The target is ribosomal silencing factor RsfS, a bacterial protein that keeps the large ribosomal subunit from joining the small one.

Target sequence: MKEDTENLKDFILECLKGKKATQIECMELNVAVPFADYMIFASGRSVKNIRAIAEHVTLQLKHEMNLNANFEGAEGSDWVLIDAGDVVVHLFHPETREQLKLEALWKRRNSDASSGSDG

Starting design, a 73-residue minibinder: GLWSAFINFVIEFKKAKNAKEQEKIAKKFIKALKENRKEKDYKKVKLYFKFIFEELGESLDKEIKEEFLKEIQ

The site spans target strands carrying M39, E72, W79, L81, D83 and H90, loops including V33 to F35, and a helical stretch from Q99 to R109. The binder meets it with helices 1 and 3. All structures here are computed, as is every judgment of whether a change strengthens, weakens or maintains binding. Changes are always to the binder, and the starting design is the first lead.

## Design 1

L2→Q, W3→H and I7→T: predicted affinity is down. Binder H3 still lies against target E72, L81 and D83, but lacks the tryptophan's hydrogen bond to D83. The smaller, polar T7 keeps target W79 and lets go of G73 and A74, while position 2 only grazes the target either way. The lost bond and thinner packing could both contribute.

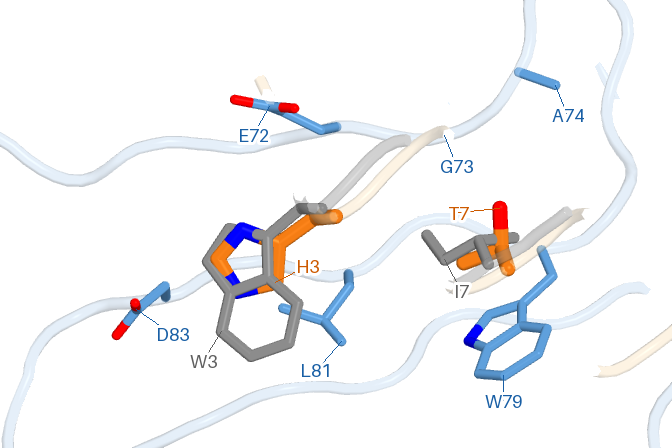
W3→H and I7→T near target E72, W79, L81 and D83, with old side chains gray, new ones orange and target residues blue. Only one of the repeated predictions is pictured each time, with dashes for its possible hydrogen bonds; some don't hold up in repeat predictions, and the text doesn't count them.

## Design 2

Where L2→F and I7→V are made, predicted affinity slips. Binder F2 makes no more of target E72 than leucine does. V7, a carbon shorter than isoleucine, keeps target W79 but no longer reaches G73 or A74. Valine is nonpolar yet loses the same contacts as threonine, which suggests that reach matters here.

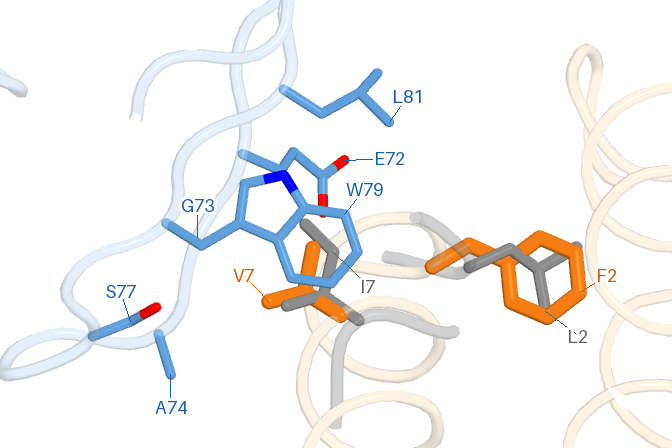
I7→V and L2→F with target E72, G73, A74 and W79.

## Design 3

The variant with L2→R and F51→L is predicted to bind about as well as the current lead. Binder L51 holds target W106 but gives up L105 and R109, and binder E55 loses its salt bridge to R109. R2 takes over from G1 in making a backbone hydrogen bond to target E72, and binder K15 pairs with target D78. Gains may offset losses; the lead stays.

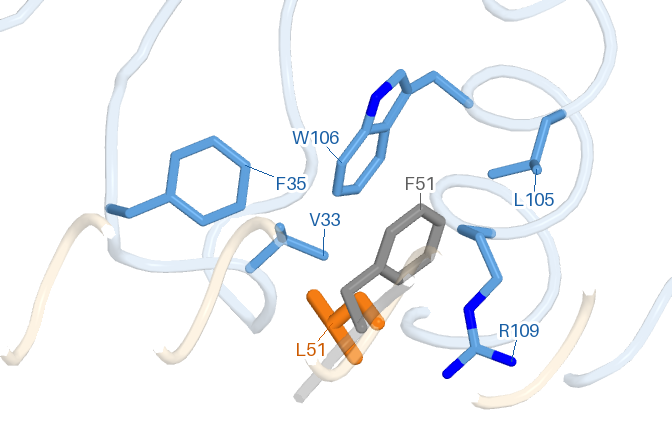
F51→L with target L105, W106 and R109.

## Design 4

W3→F, K44→S and F51→W: predicted affinity is sharply down. Binder F3 finds target W79 and H90, but has no ring NH to donate to D83. S44 keeps target F35 while losing the lysine's salt bridge to D83 and its hydrogen bond to the G85 backbone. W51 adds target V33. The extra packing apparently cannot make up for leaving D83 without either partner.

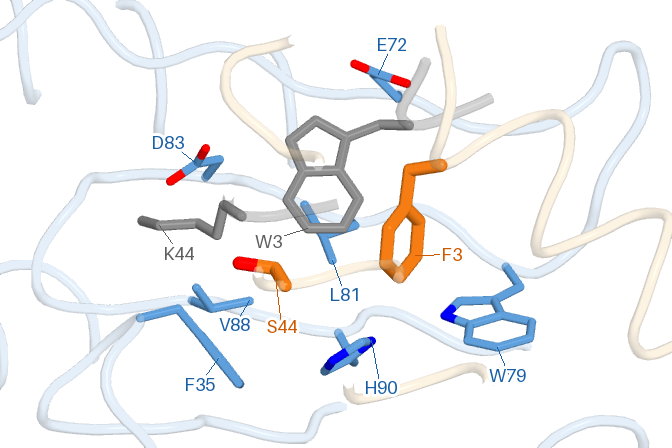
W3→F and K44→S with target F35, W79, D83 and H90.

## Design 5

With G1→D, S4→L and E55→K, predicted affinity falls steeply. The complex cannot be placed with confidence, so any explanation is tentative. In the lead, binder G1 and S4 hydrogen-bond to target E72, and E55 pairs with target R108 and R109. The changes would put an acid near an acid and a lysine near two arginines, making repulsion plausible at both ends.

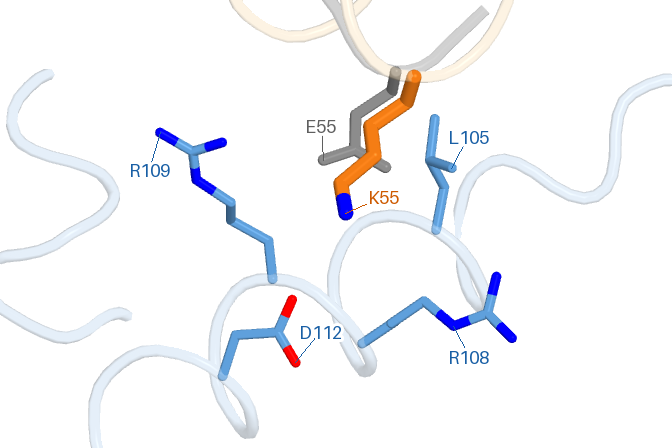
E55→K with target L105, R108 and R109.

## Design 6

The variant with I7→M and E55→D is a stronger predicted binder than the current lead. The long, flexible M7 keeps target G73, A74 and W79 and extends to E72 and L81. The shorter D55 gives up target R108 but still pairs with R109, now lying against it too, and binder E54 gains a salt bridge to the same arginine. Either change could be responsible, and both carry forward in the new lead.

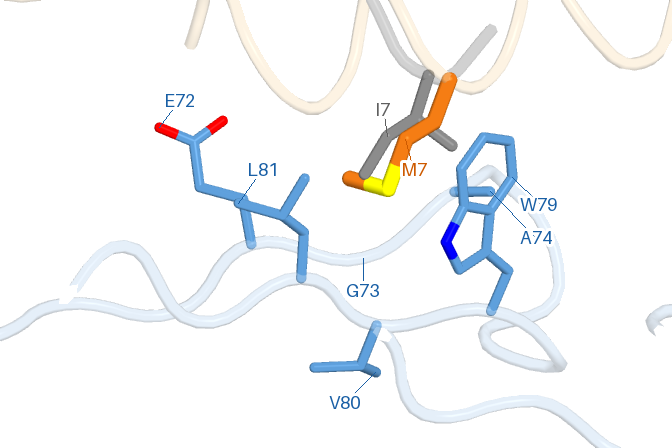
I7→M with target E72, G73, A74, W79 and L81.

## Design 7

N8→Y, K44→Y and L47→W: predicted affinity is far down. Binder Y8 preserves the hydrogen bond to the target E75 backbone, and W47 spreads from target F35 onto V33 and P34. Y44, however, retains only F35, dropping target D83 and G85, and binder W3 also comes off D83. As in design 4, more aromatic surface seems a poor trade for these polar links.

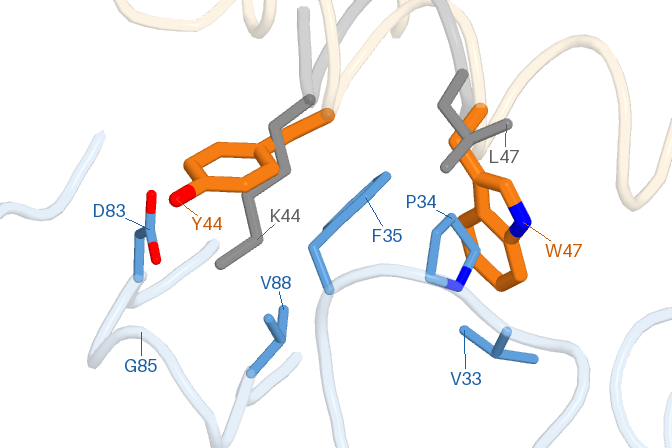
L47→W and K44→Y with target V33, P34, F35, D83 and G85.

## Design 8

Where G1→A, L2→S and K44→P are made, modelled affinity declines. Binder positions 1 and 2 meet target E72 much as before. P44 only brushes target F35, with none of the lysine's bonds to D83 and G85, and proline may also strain helix 3. Binder D41 no longer sits close to the like-charged target E72 and D83, but any relief appears insufficient.

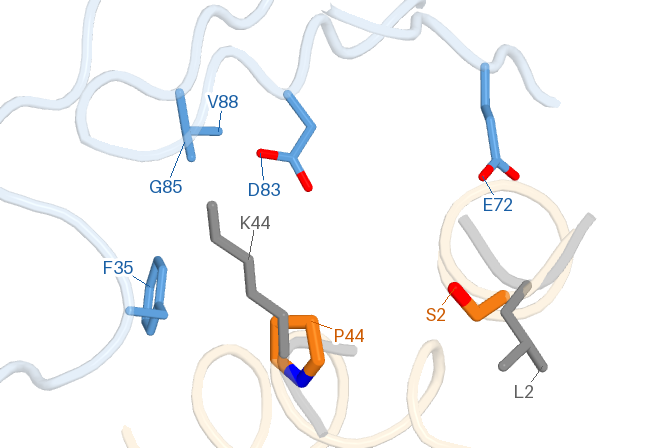
K44→P and L2→S with target F35, E72, D83 and G85.

## Design 9

The variant with Y48→L and I52→W is a weaker predicted binder than the current lead. Binder Y48 rests among target F35, M39, H90 and W106 and hydrogen-bonds to the last two. Leucine keeps only the packing with F35 and W106. W52 adds target L102 to its contacts with L105 and W106, which probably does not replace a tyrosine suited to both the oily and polar parts of this pocket.

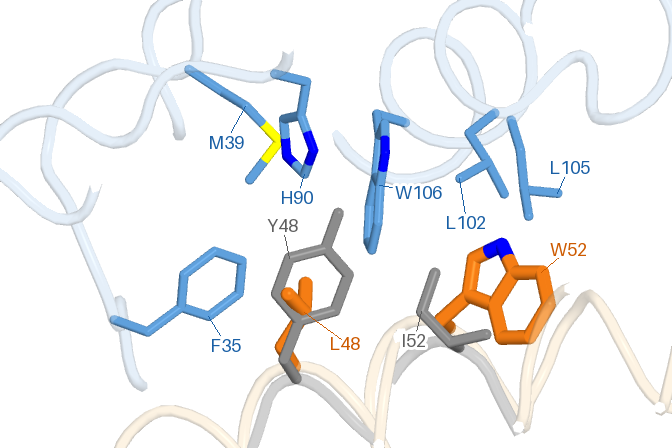
Y48→L and I52→W with target F35, M39, H90, L102 and W106.

## Design 10

K44→M and Y48→K: predicted affinity is heavily down. Binder M44 is similar in length to lysine but uncharged, and keeps target F35 without D83 or G85. K48 still hydrogen-bonds to target H90, though not to W106, and brings a charge into largely nonpolar surroundings. Both changes may cost something, and position 44 seems to need more than length.

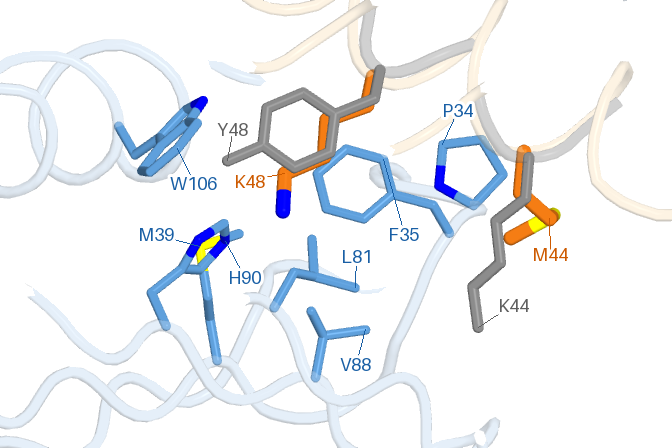
Y48→K and K44→M with target F35, M39, H90 and W106.

## Design 11

With L2→K, S4→A and D55→E, predicted affinity drops. Binder K2 remains marginal. A4 keeps its backbone hydrogen bond to target E72 but loses the serine's other bonds, to E72 and the G73 backbone. E55 leaves target R109 to pair with R108. Since this reversal comes with other changes, it does not establish that aspartate alone is preferable.

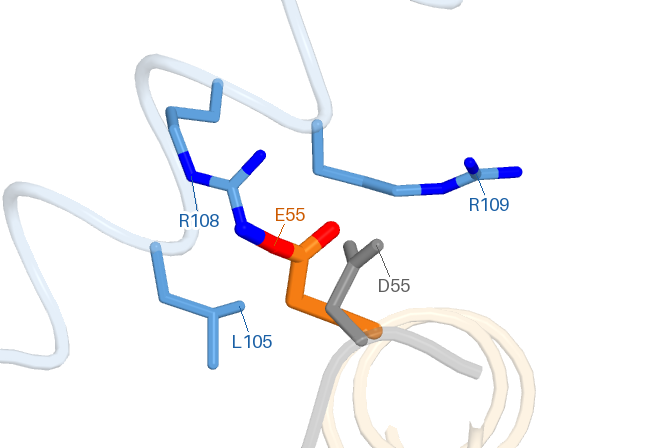
D55→E with target L105, R108 and R109.

## Design 12

The variant with L2→V and M7→F is predicted to bind much more weakly than the current lead. Binder F7 touches the same target residues as methionine, and V2 has no consistent contact. The losses are nearby: binder W3 leaves target D83, and G1 loses its backbone hydrogen bond to E72. A rigid ring at position 7 may shift the start of helix 1.

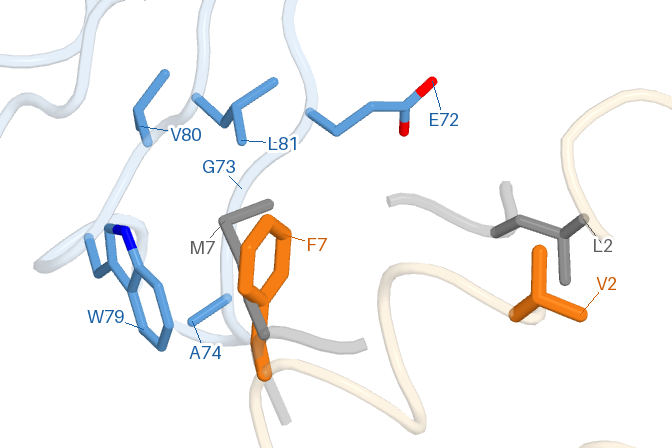
M7→F and L2→V with target E72, G73, A74, W79 and L81.

## Design 13

G1→V and F51→M: predicted affinity is down. Binder V1 keeps the backbone hydrogen bond to target E72. M51 stays on target W106, but exchanges packing with V33 and R109 for V31 and F35, plus a backbone hydrogen bond to R109. Binder E54 loses its salt bridge to that arginine and D55 no longer lies against it, so a looser hold on R109 may be the cost.

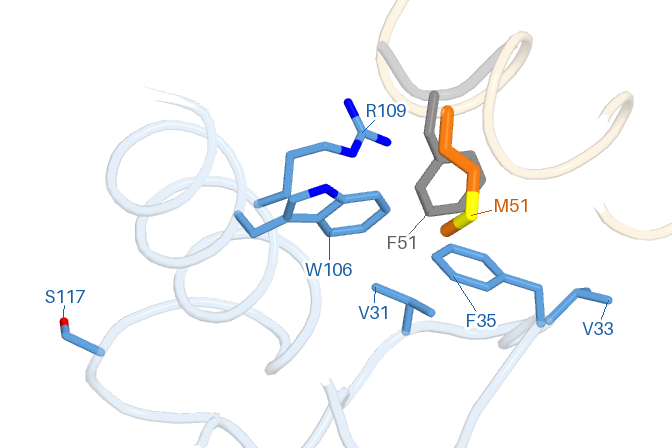
F51→M with target V31, V33, F35, W106 and R109.

## Design 14

Where G1→S and N8→L are made, expected affinity slips. Binder S1 still hydrogen-bonds to target E72, though S4 loses its backbone bond there. L8 cannot reproduce the asparagine's hydrogen bond to the target E75 backbone and only skims A74, which binder M7 also leaves. This loop edge probably suits a polar side chain.

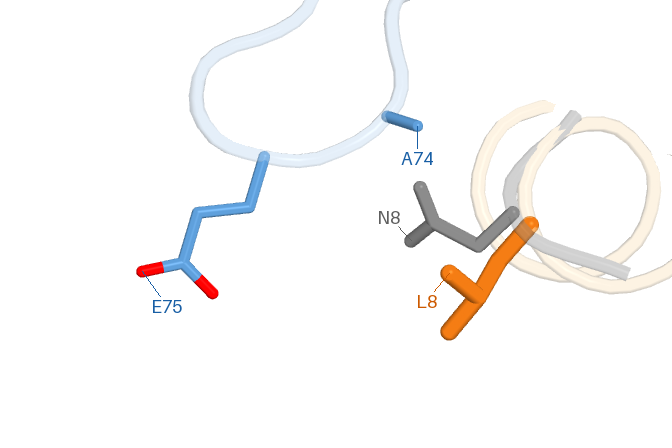
N8→L with target A74 and E75.

## Design 15

The variant with S4→G, L47→I and L56→Q is a stronger predicted binder than the current lead. Binder I47 adds target V33 to F35, and M7 gains target V80. G4 keeps only the backbone hydrogen bond to target E72, Q56 largely withdraws from target L105, and binder K14 loses its bond to the target L100 backbone. Closer nonpolar packing may help, but the contacts do not clearly explain the gain. All three changes enter the new lead.

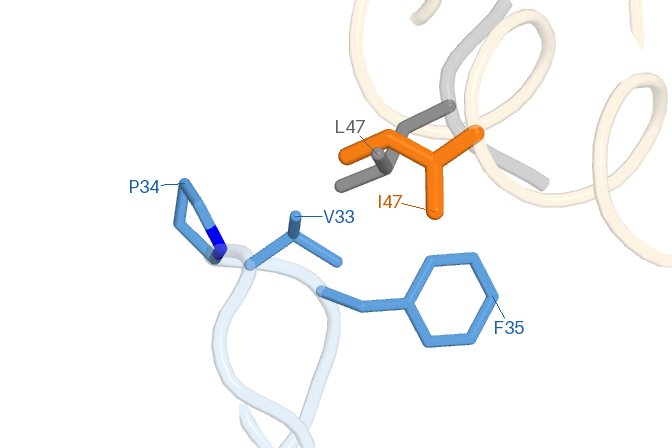
L47→I with target V33, P34 and F35.

## Design 16

V10→I, Q22→E and A26→V: predicted affinity is far down. Binder I10 lies against target W79 just as valine does, and positions 22 and 26, in helix 2, have no regular target contact before or after. Binder I47 trades target V33 for P34. These small shifts do not account for so large a fall; disturbed packing within the binder is one possibility.

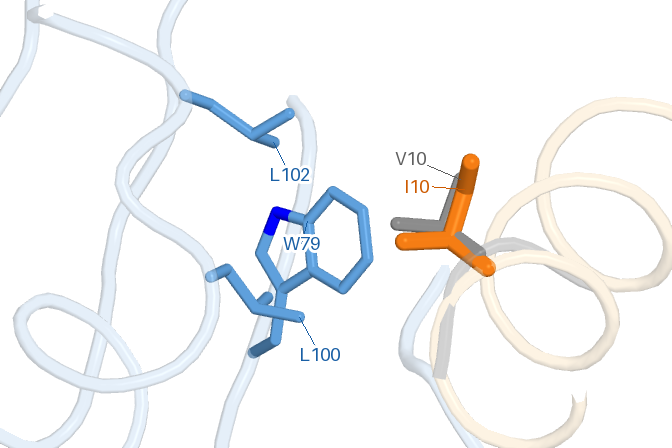
V10→I with target W79, L100 and L102.

## Design 17

With M7→Y and Y48→W, predicted affinity falls a long way. Binder Y7 turns toward target T96 and L100 and hydrogen-bonds to D78, abandoning E72, G73, V80 and L81. W48 adds target L102 but loses the hydrogen bonds to H90 and W106. Binder W3 again comes off target D83, as in design 12, strengthening the suspicion that a ring at position 7 displaces it.

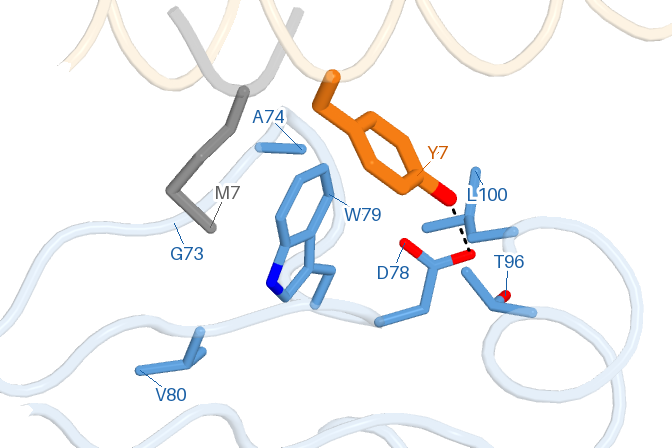
M7→Y with target A74, D78, W79, T96 and L100.

## Design 18

The variant with M7→L and F51→Y is predicted to bind about as effectively as the current lead. Binder L7 keeps the methionine's target contacts except E72, suggesting that another aliphatic side chain can serve. Y51 lies against target W106 and R109 as phenylalanine does, with no new bond from its hydroxyl. Neither change is carried forward.

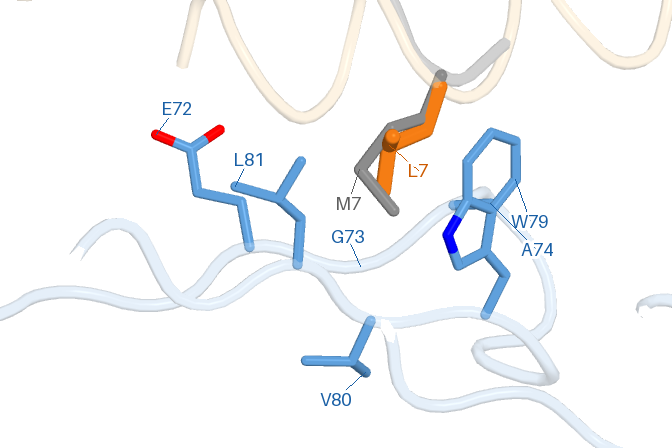
M7→L with target G73, A74, W79, V80 and L81.

## What the predictions favor

The best overall is design 15, carrying S4→G, I7→M, L47→I, E55→D and L56→Q. Its modelled interface is confident, and it is predicted to bind far better than the starting design.

Final sequence: GLWGAFMNFVIEFKKAKNAKEQEKIAKKFIKALKENRKEKDYKKVKIYFKFIFEDQGESLDKEIKEEFLKEIQ

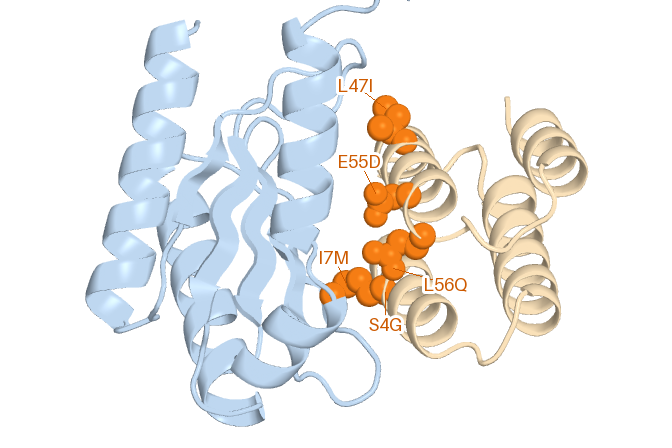
The whole final complex, with the target pale blue, the binder pale orange and side chains that differ from the start as orange spheres.

Every design combines changes, so preferences at single positions remain inferences. The predictions most consistently favor two binder partners for target D83: tryptophan at 3 as a hydrogen-bond donor, and lysine at 44 for a salt bridge and a bond to the target G85 backbone. They also favor tyrosine at 48, which packs with target F35 and M39 while hydrogen-bonding to H90 and W106. Every design that replaces one of these three is predicted to bind more weakly.

Over target W79 and L81, binder position 7 does best with methionine or leucine. Beside it, position 8 appears to want a polar group for the target E75 backbone, while the serine hydroxyl at 4 is dispensable. Along helix 3, the favored set is isoleucine at 47 against target V33 and F35, a hydrophobic side chain such as phenylalanine or tyrosine at 51 against target W106 and R109, and an acid at 55 near the target arginines, paired with R108 in the final model.

The predictions discourage short or aromatic side chains at 7, loss of the charge at 44, and added bulk at the expense of polar links to the target. More tentatively, they argue against placing like charges beside target E72, R108 or R109.